Target, a DUF86 domain-containing protein from Thermodesulfobacterium: MVYFIRARSYFKYVQDLLKDLHLYKTKPEEFRKKAREIFQTGLKALWSLSQITPPDHPPSFQEIWQKALESVDPEDQEVLLEAKKIVFSEDKEIDEVFNTLKNFSSVIQKTLKPIL

Starting design, an 82-residue minibinder: SPDEYTPREKAVIFQVLSNSVEALKHMGVAGTPPFKKAARTARRAARTLRKSIRTGNLELLREADRLARQFMAELEAILAAQ

In silico complex, binder last:
Amino acid sequence: MVYFIRARSYFKYVQDLLKDLHLYKTKPEEFRKKAREIFQTGLKALWSLSQITPPDHPPSFQEIWQKALESVDPEDQEVLLEAKKIVFSEDKEIDEVFNTLKNFSSVIQKTLKPIL
Amino acid sequence: SPDEYTPREKAVIFQVLSNSVEALKHMGVAGTPPFKKAARTARRAARTLRKSIRTGNLELLREADRLARQFMAELEAILAAQ
Repeated sequence: MVYFIRARSYFKYVQDLLKDLHLYKTKPEEFRKKAREIFQTGLKALWSLSQITPPDHPPSFQEIWQKALESVDPEDQEVLLEAKKIVFSEDKEIDEVFNTLKNFSSVIQKTLKPIL
Repeated sequence: SPDEYTPREKAVIFQVLSNSVEALKHMGVAGTPPFKKAARTARRAARTLRKSIRTGNLELLREADRLARQFMAELEAILAAQ
């Protein structure tokens, strides 16, 4: 599969998950699980831009993360860093996590704009 | 609007054009008329985009964007035919 099509699909899924995330605000464990899924899927959308052929094995998180960081504007990298920090933290308020993921999604949308 | 693309967004276009043509070669459609047409569109998109960056010409940027989107449509047609 050609990877800009895969990037579109990953980003569509991010948007779908984020749209429904508010339904889980009263279910902290499910909310955090969905937040991590949004984050990981969004990184895959960005990572897909760098891919040519299917990899022989699943890429590590570090490989996906590095490629995702390289794909966004330098001033937007801190949005990715904050998202990484917050989705793996258990002591952040749910509204803070939600707002951070909205900003994360916006950076992905901006980056993918030429192919969307 | 392509008029407001950042340098990184323009780099995304170059990356997609190059990587997608290379991916098509790995799919065994190299040399076919649809592949050759798509590859020509990608080269023209890339050349036009480079010229738009060099000159600051927004009309060239809009044409490069049109050609890049044409390429993506041509590529989708190749995939649908598989």

The site on the target centred on a nonpolar patch formed by V2, F4, L49, I52, P114 and I115, bordered by the charged R8, D73 and K113. The binder covered it with helices 1 and 3 and the loop leading into helix 1. All structures and outcomes described here were computed, and no binding was measured. Each variant was made from the best design up to that point, called the template.

## Variant 1: I13R and L75F

Binder I13, in helix 1, rested against target P114, while L75, in helix 3, lay against target V2 and F4. With I13R and L75F together, predicted affinity was far lower. The variant could not be placed reliably on the target. A charge beside the proline or a bulky ring beside F4 may have disrupted the fit, but the two effects were not separated.

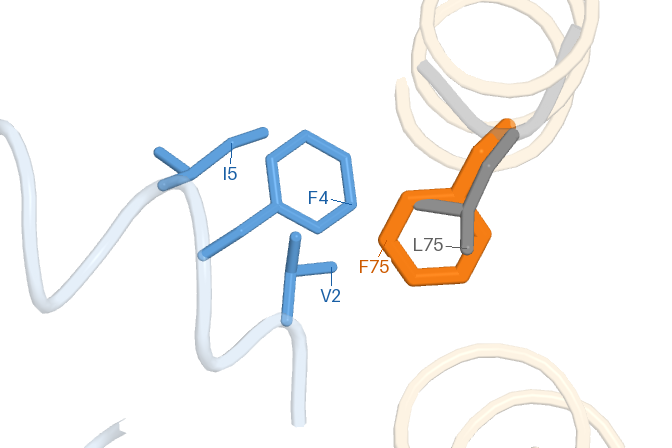
Binder substitution L75F near target V2, F4 and I5, with the old side chain in gray, the new one in orange and target residues in blue. Dashes in these pictures mark polar contacts in a single prediction; the text counts only contacts that most of the models share.

## Variant 2: M72L

M72L changed a helix 3 methionine that contacted target F4 and I115. The variant came out far behind in the prediction. Leucine kept both partners, while binder S20 lost target F4 and binder L79 gained target I5. These modest shifts hardly explained so large a drop, although branched leucine may fit less well than flexible methionine.

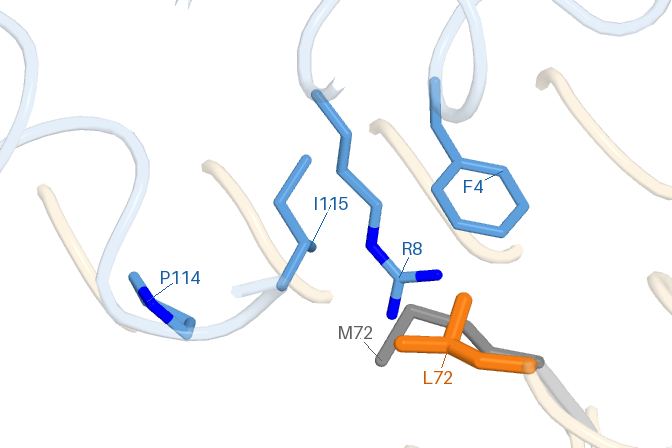
M72L among target F4, R8, P114 and I115.

## Variant 3: I13M and N19T

I13M altered the binder's contact with target P114, and N19T removed a helix 1 amide that hydrogen-bonded to the backbone of target L49 and touched I52. Predicted affinity was lower. M13 only grazed P114, and T19 kept I52 without the hydrogen bond. Binder S20 and A23 lost their contacts, though F71 reached target F4. Looser packing or the missing bond could each have contributed.

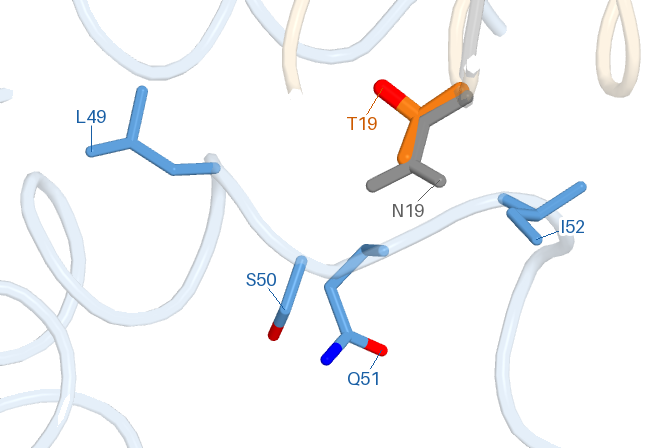
N19T beside target L49, S50, Q51 and I52.

## Variant 4: N19R

The same asparagine, with its links to target L49 and I52, was replaced alone in N19R. This design also fell behind the template in the prediction. R19 retained both links and added target Y3 and S50. However, binder Q15 lost its hydrogen bond to L49, and binder R8 traded its target S71 contact for a salt bridge with D73. The long side chain may have unsettled its neighbours more than its extra contacts repaid.

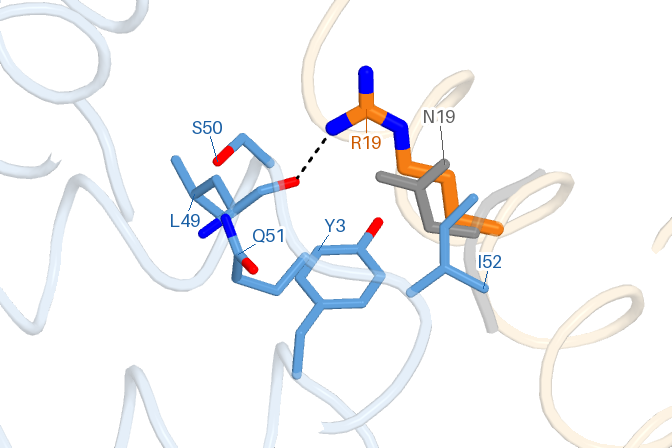
N19R with target Y3, L49, S50 and I52.

## Variant 5: Y5I

Y5I exchanged a tyrosine in the binder's opening loop that lay against target K113 and P114. Predicted affinity dropped sharply, and no dependable bound arrangement emerged. A flat aromatic ring suits the face of a proline and the hydrocarbon stem of a lysine, and isoleucine probably could not cover the same surface.

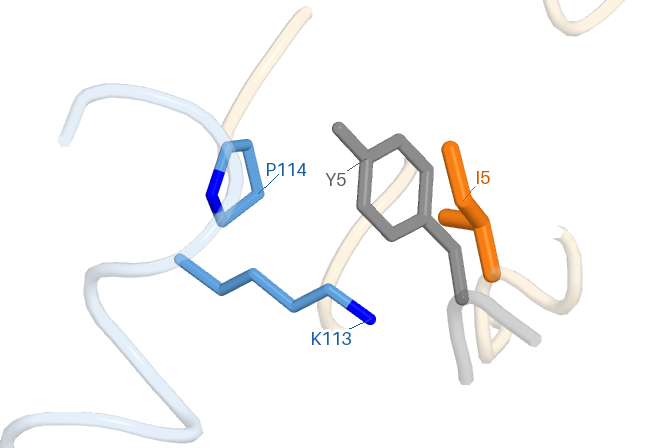
Y5I next to target K113 and P114.

## Variant 6: S20I

Binder S20, a small helix 1 residue touching target F4, was enlarged by S20I. The prediction put this variant far behind, with its position on the target uncertain. Although isoleucine is chemically a good partner for phenylalanine, there was probably too little room for it where the helix approached the ring.

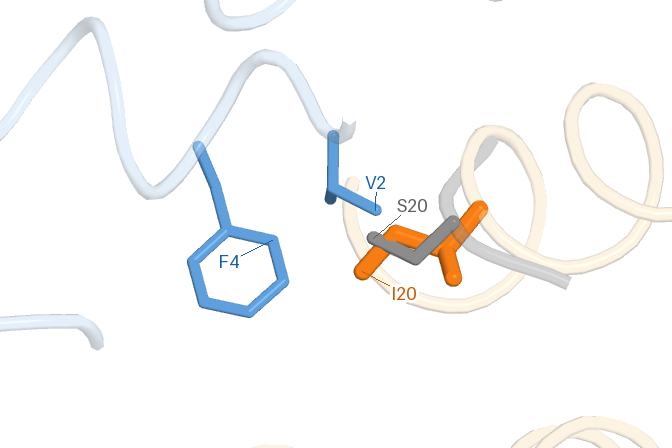
S20I facing target V2 and F4.

## Variant 7: E9I and Q15D

E9I replaced a helix 1 glutamate that touched target P114 and sat near the like-charged D73. Q15D replaced a glutamine that contacted target L49 and hydrogen-bonded to its backbone. The pair gave much lower predicted affinity and no trustworthy model of the complex. Aspartate is shorter than glutamine and cannot donate a hydrogen bond to a backbone carbonyl, a plausible cause, though E9I may have shared the blame.

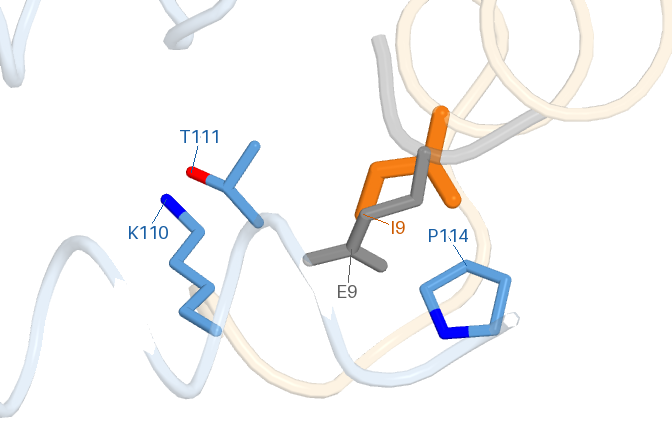
E9I near target K110, T111 and P114, with the variant laid onto the template's pose.

## Variant 8: R8Y

In helix 1, binder R8 stretched along target S71, V72 and D73. Substitution R8Y came out behind in the prediction. The tyrosine touched target D73 and P74 but no longer S71 or V72. A rigid, neutral ring was probably a poorer match for this acidic edge than a flexible, positive side chain.

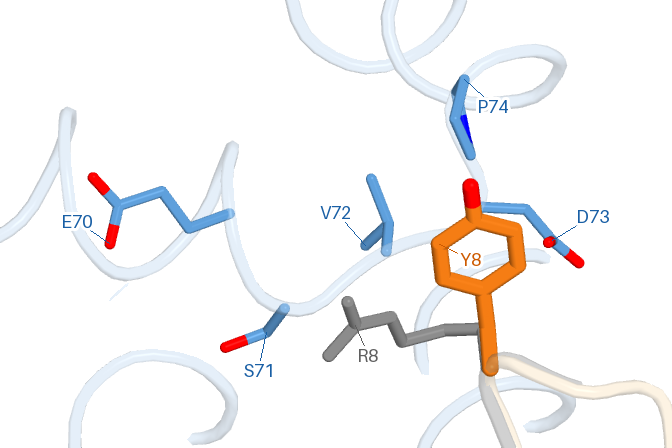
Binder R8Y alongside target residues E70 to P74.

## Variant 9: S1E and H26Q

S1E changed the binder's first residue, which only brushed target K113, and H26Q changed a helix 1 residue lying against target T53. Predicted affinity was lower than the template's. E1 and Q26 made the same contacts as their predecessors, so the contacts offered no explanation.

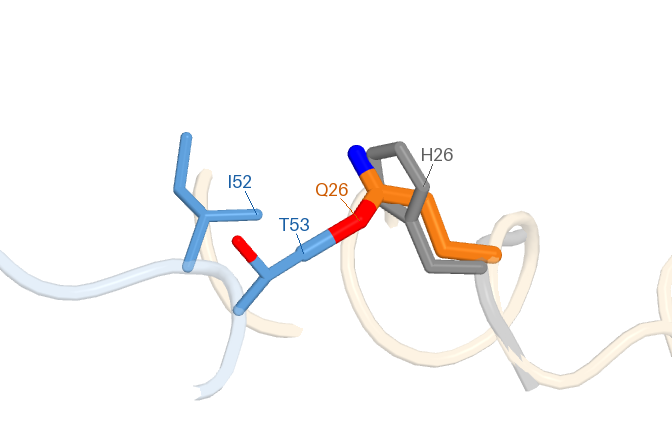
H26Q beside target I52 and T53.

## Variant 10: T6I

Binder T6, in the opening loop, hydrogen-bonded to target D73. T6I left the design far behind in the prediction, without a reliable placement on the target. Isoleucine is branched like threonine but has no hydroxyl, which suggested that the polar link to D73 helped anchor the loop.

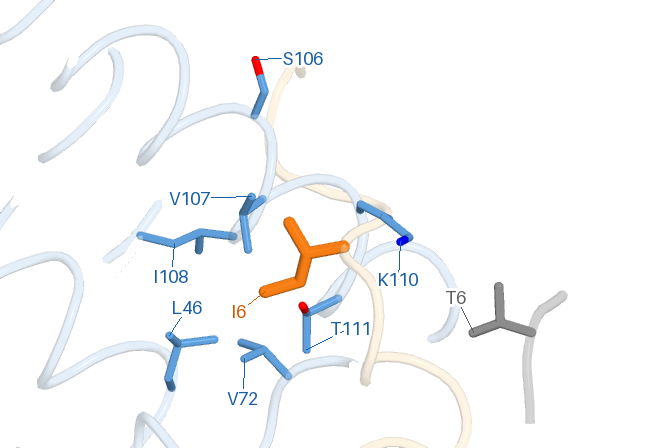
T6I with the variant laid onto the template's pose, showing target L46, V72, S106 to I108, K110 and T111.

## Variant 11: L79V

L79V shortened a leucine near the end of helix 3 that contacted target V2. Predicted affinity was higher, and the variant became the template. V79 made only light contact with target V2 and I5, so tighter packing did not account for the gain. A smaller side chain may have let the helix sit more comfortably against the target's N-terminus.

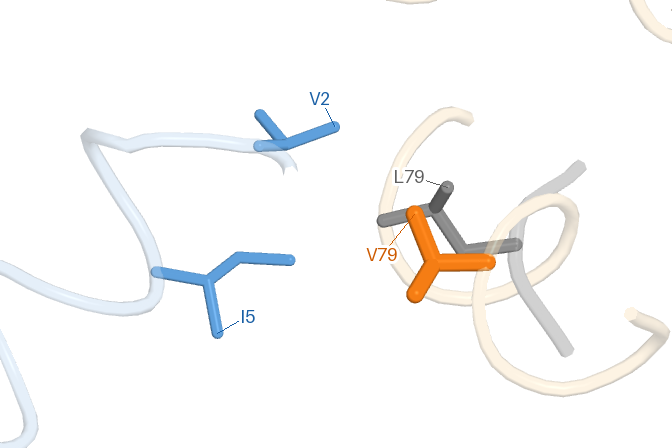
L79V near target V2 and I5.

## Variant 12: E9W and V16D

On the template carrying L79V, E9W replaced the glutamate near target D73 and P114, and V16D replaced a helix 1 valine set against target F4 and I115. The result was a far lower predicted affinity. No bound structure could be assigned with confidence. Burying aspartate in the nonpolar centre was probably costly, although the large tryptophan could also have interfered.

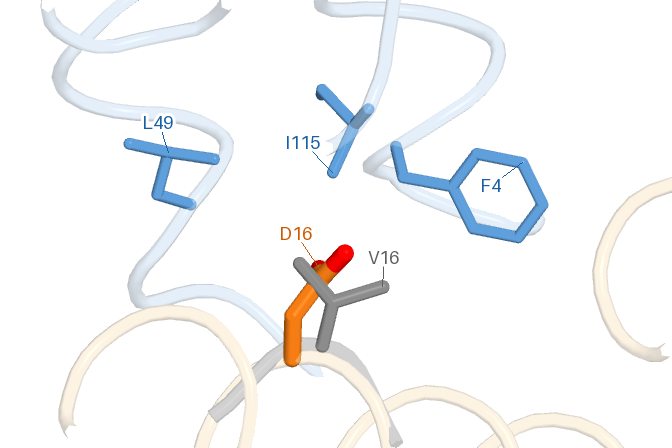
V16D among target F4, L49 and I115, with the variant laid onto the template's pose.

## Variant 13: R8L

R8L put leucine in place of the binder arginine that ran along target S71, V72 and D73. It trailed the template by a wide margin in the prediction. Leucine still reached V72 and D73 but, like tyrosine, lost S71. Both results suggested that this position benefited from arginine's reach and its positive charge near D73.

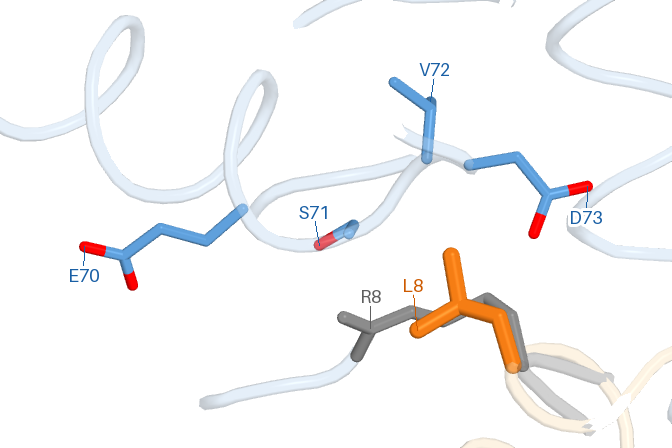
Binder R8L alongside target E70, S71, V72 and D73.

## Variant 14: N57S and L75A

N57S altered a binder loop residue with no consistent target contact, and L75A trimmed the helix 3 leucine touching target V2 and F4. The variant came out ahead in the prediction, and both substitutions were carried forward. A75 kept F4, binder A23 and L24 now reached V2, and binder E76 gained F4. Removing bulk may have let both helices close around these target residues, but neither substitution was tested alone.

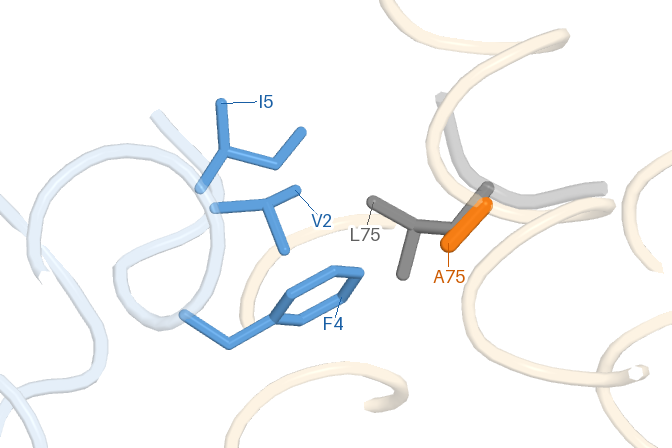
L75A facing target V2, F4 and I5.

## Variant 15: Q15H

Q15H replaced the helix 1 glutamine that lay against target L49 and bonded to its backbone. Predicted affinity fell. H15 had no lasting contact with the target, and binder V12 shifted from L49 to P114, while binder R8 gained a salt bridge with target D73. The stiffer histidine apparently could not reproduce the amide's hold on L49.

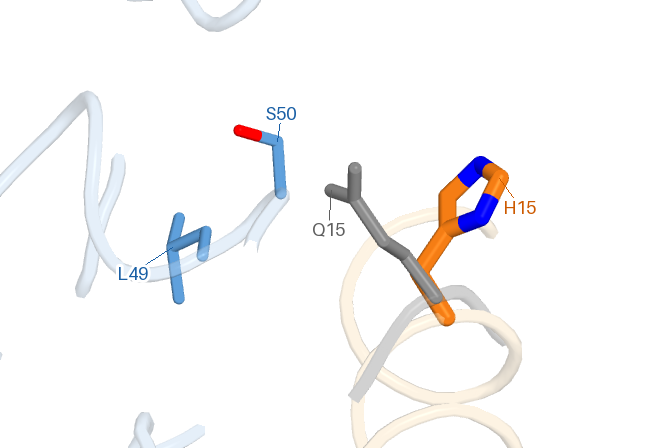
Q15H next to target L49 and S50.

## Variant 16: M72K

M72K introduced a charge where the binder's methionine met target F4 and I115. In the prediction, the design finished far behind. K72 kept both contacts and hydrogen-bonded to the backbone of target P114, but binder R69 lost its bonds to the K113 and P114 backbone. Lysine may have displaced R69 while bringing charge into a nonpolar spot. Together with M72L, this pointed to a preference for a neutral, unbranched side chain.

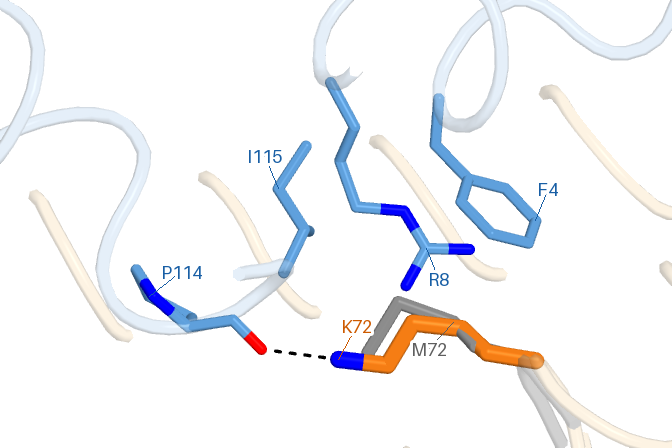
M72K among target F4, R8, P114 and I115.

## Variant 17: E76Q

Binder E76, in helix 3, formed a salt bridge with target R8 and touched target F4 and I5. E76Q left predicted affinity about the same and was not adopted. Q76 lost F4 but kept I5 and hydrogen-bonded to target R8. A neutral hydrogen bond seemed to serve about as well as the charge pair.

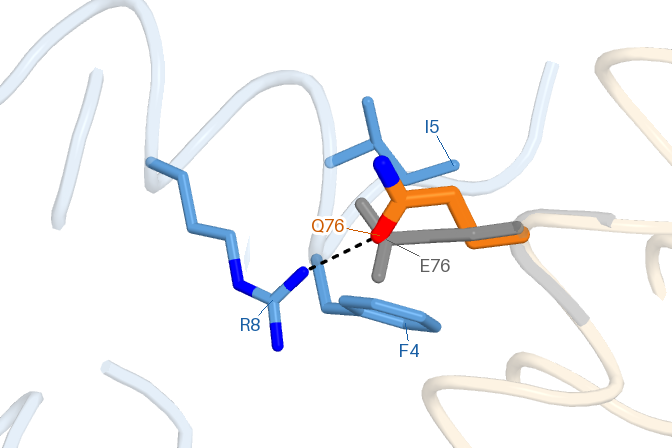
E76Q with target F4, I5 and R8.

## Variant 18: E9Q

E9Q neutralized the binder glutamate that touched target P114 close to the acidic D73. This variant came out ahead in the prediction and became the template. Q9 kept P114 and added a hydrogen bond to the backbone of target K110. The amide probably relieved repulsion and supplied a donor while preserving size. E9I and E9W had also removed the charge, but their accompanying substitutions obscured their own effects.

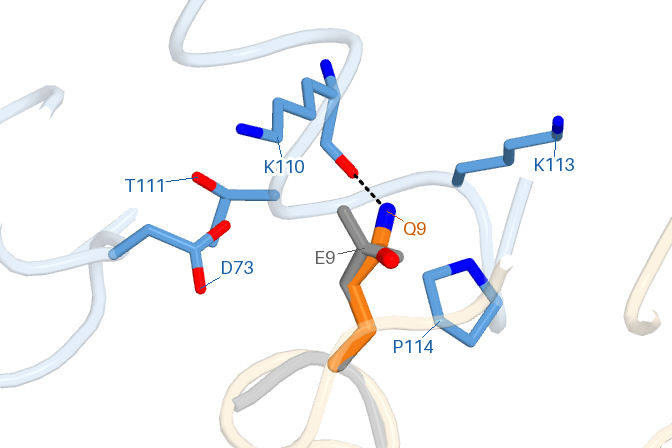
E9Q near target D73, K110, K113 and P114.

## Final design and preferences of the site

The best design was variant 18, which carried E9Q, N57S, L75A and L79V. Its predicted affinity was far higher than that of the starting design, and its interface was modelled with confidence.

Final sequence: SPDEYTPRQKAVIFQVLSNSVEALKHMGVAGTPPFKKAARTARRAARTLRKSIRTGSLELLREADRLARQFMAEAEAIVAAQ

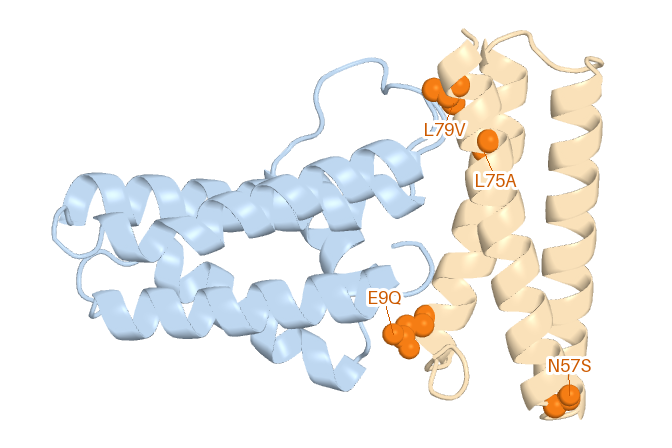
The final complex, with the target in pale blue, the binder in pale orange and the side chains that differ from the start as orange spheres.

At the centre of the site, the predictions favored uncharged, closely fitted side chains. Binder V16 and M72 covered target F4 and I115, I13 met P114, and the small S20 sat against F4. Near target V2, F4 and I5, they favored less bulk on helix 3, with valine at binder position 79 and, in combination with N57S, alanine at 75.

Around that centre, the predictions favored specific polar partners: amides at binder positions 15 and 19 for the target L49 backbone, glutamine at 9 for the K110 backbone, and the T6 hydroxyl and positive R8 beside target D73. Binder Y5 supplied a ring for target K113 and P114, whose backbone was held by binder R69. Position 76 accepted either glutamate or glutamine opposite target R8.

The computed outcomes argued against added bulk at binder position 20, branching or charge at 72, an acid at 9, and loss of the ring at 5, the hydroxyl at 6, the arginine at 8 or the amides at 15 and 19. Charge at 13 or 16 and a large ring at 75 also looked unfavorable, though that evidence came only from paired substitutions.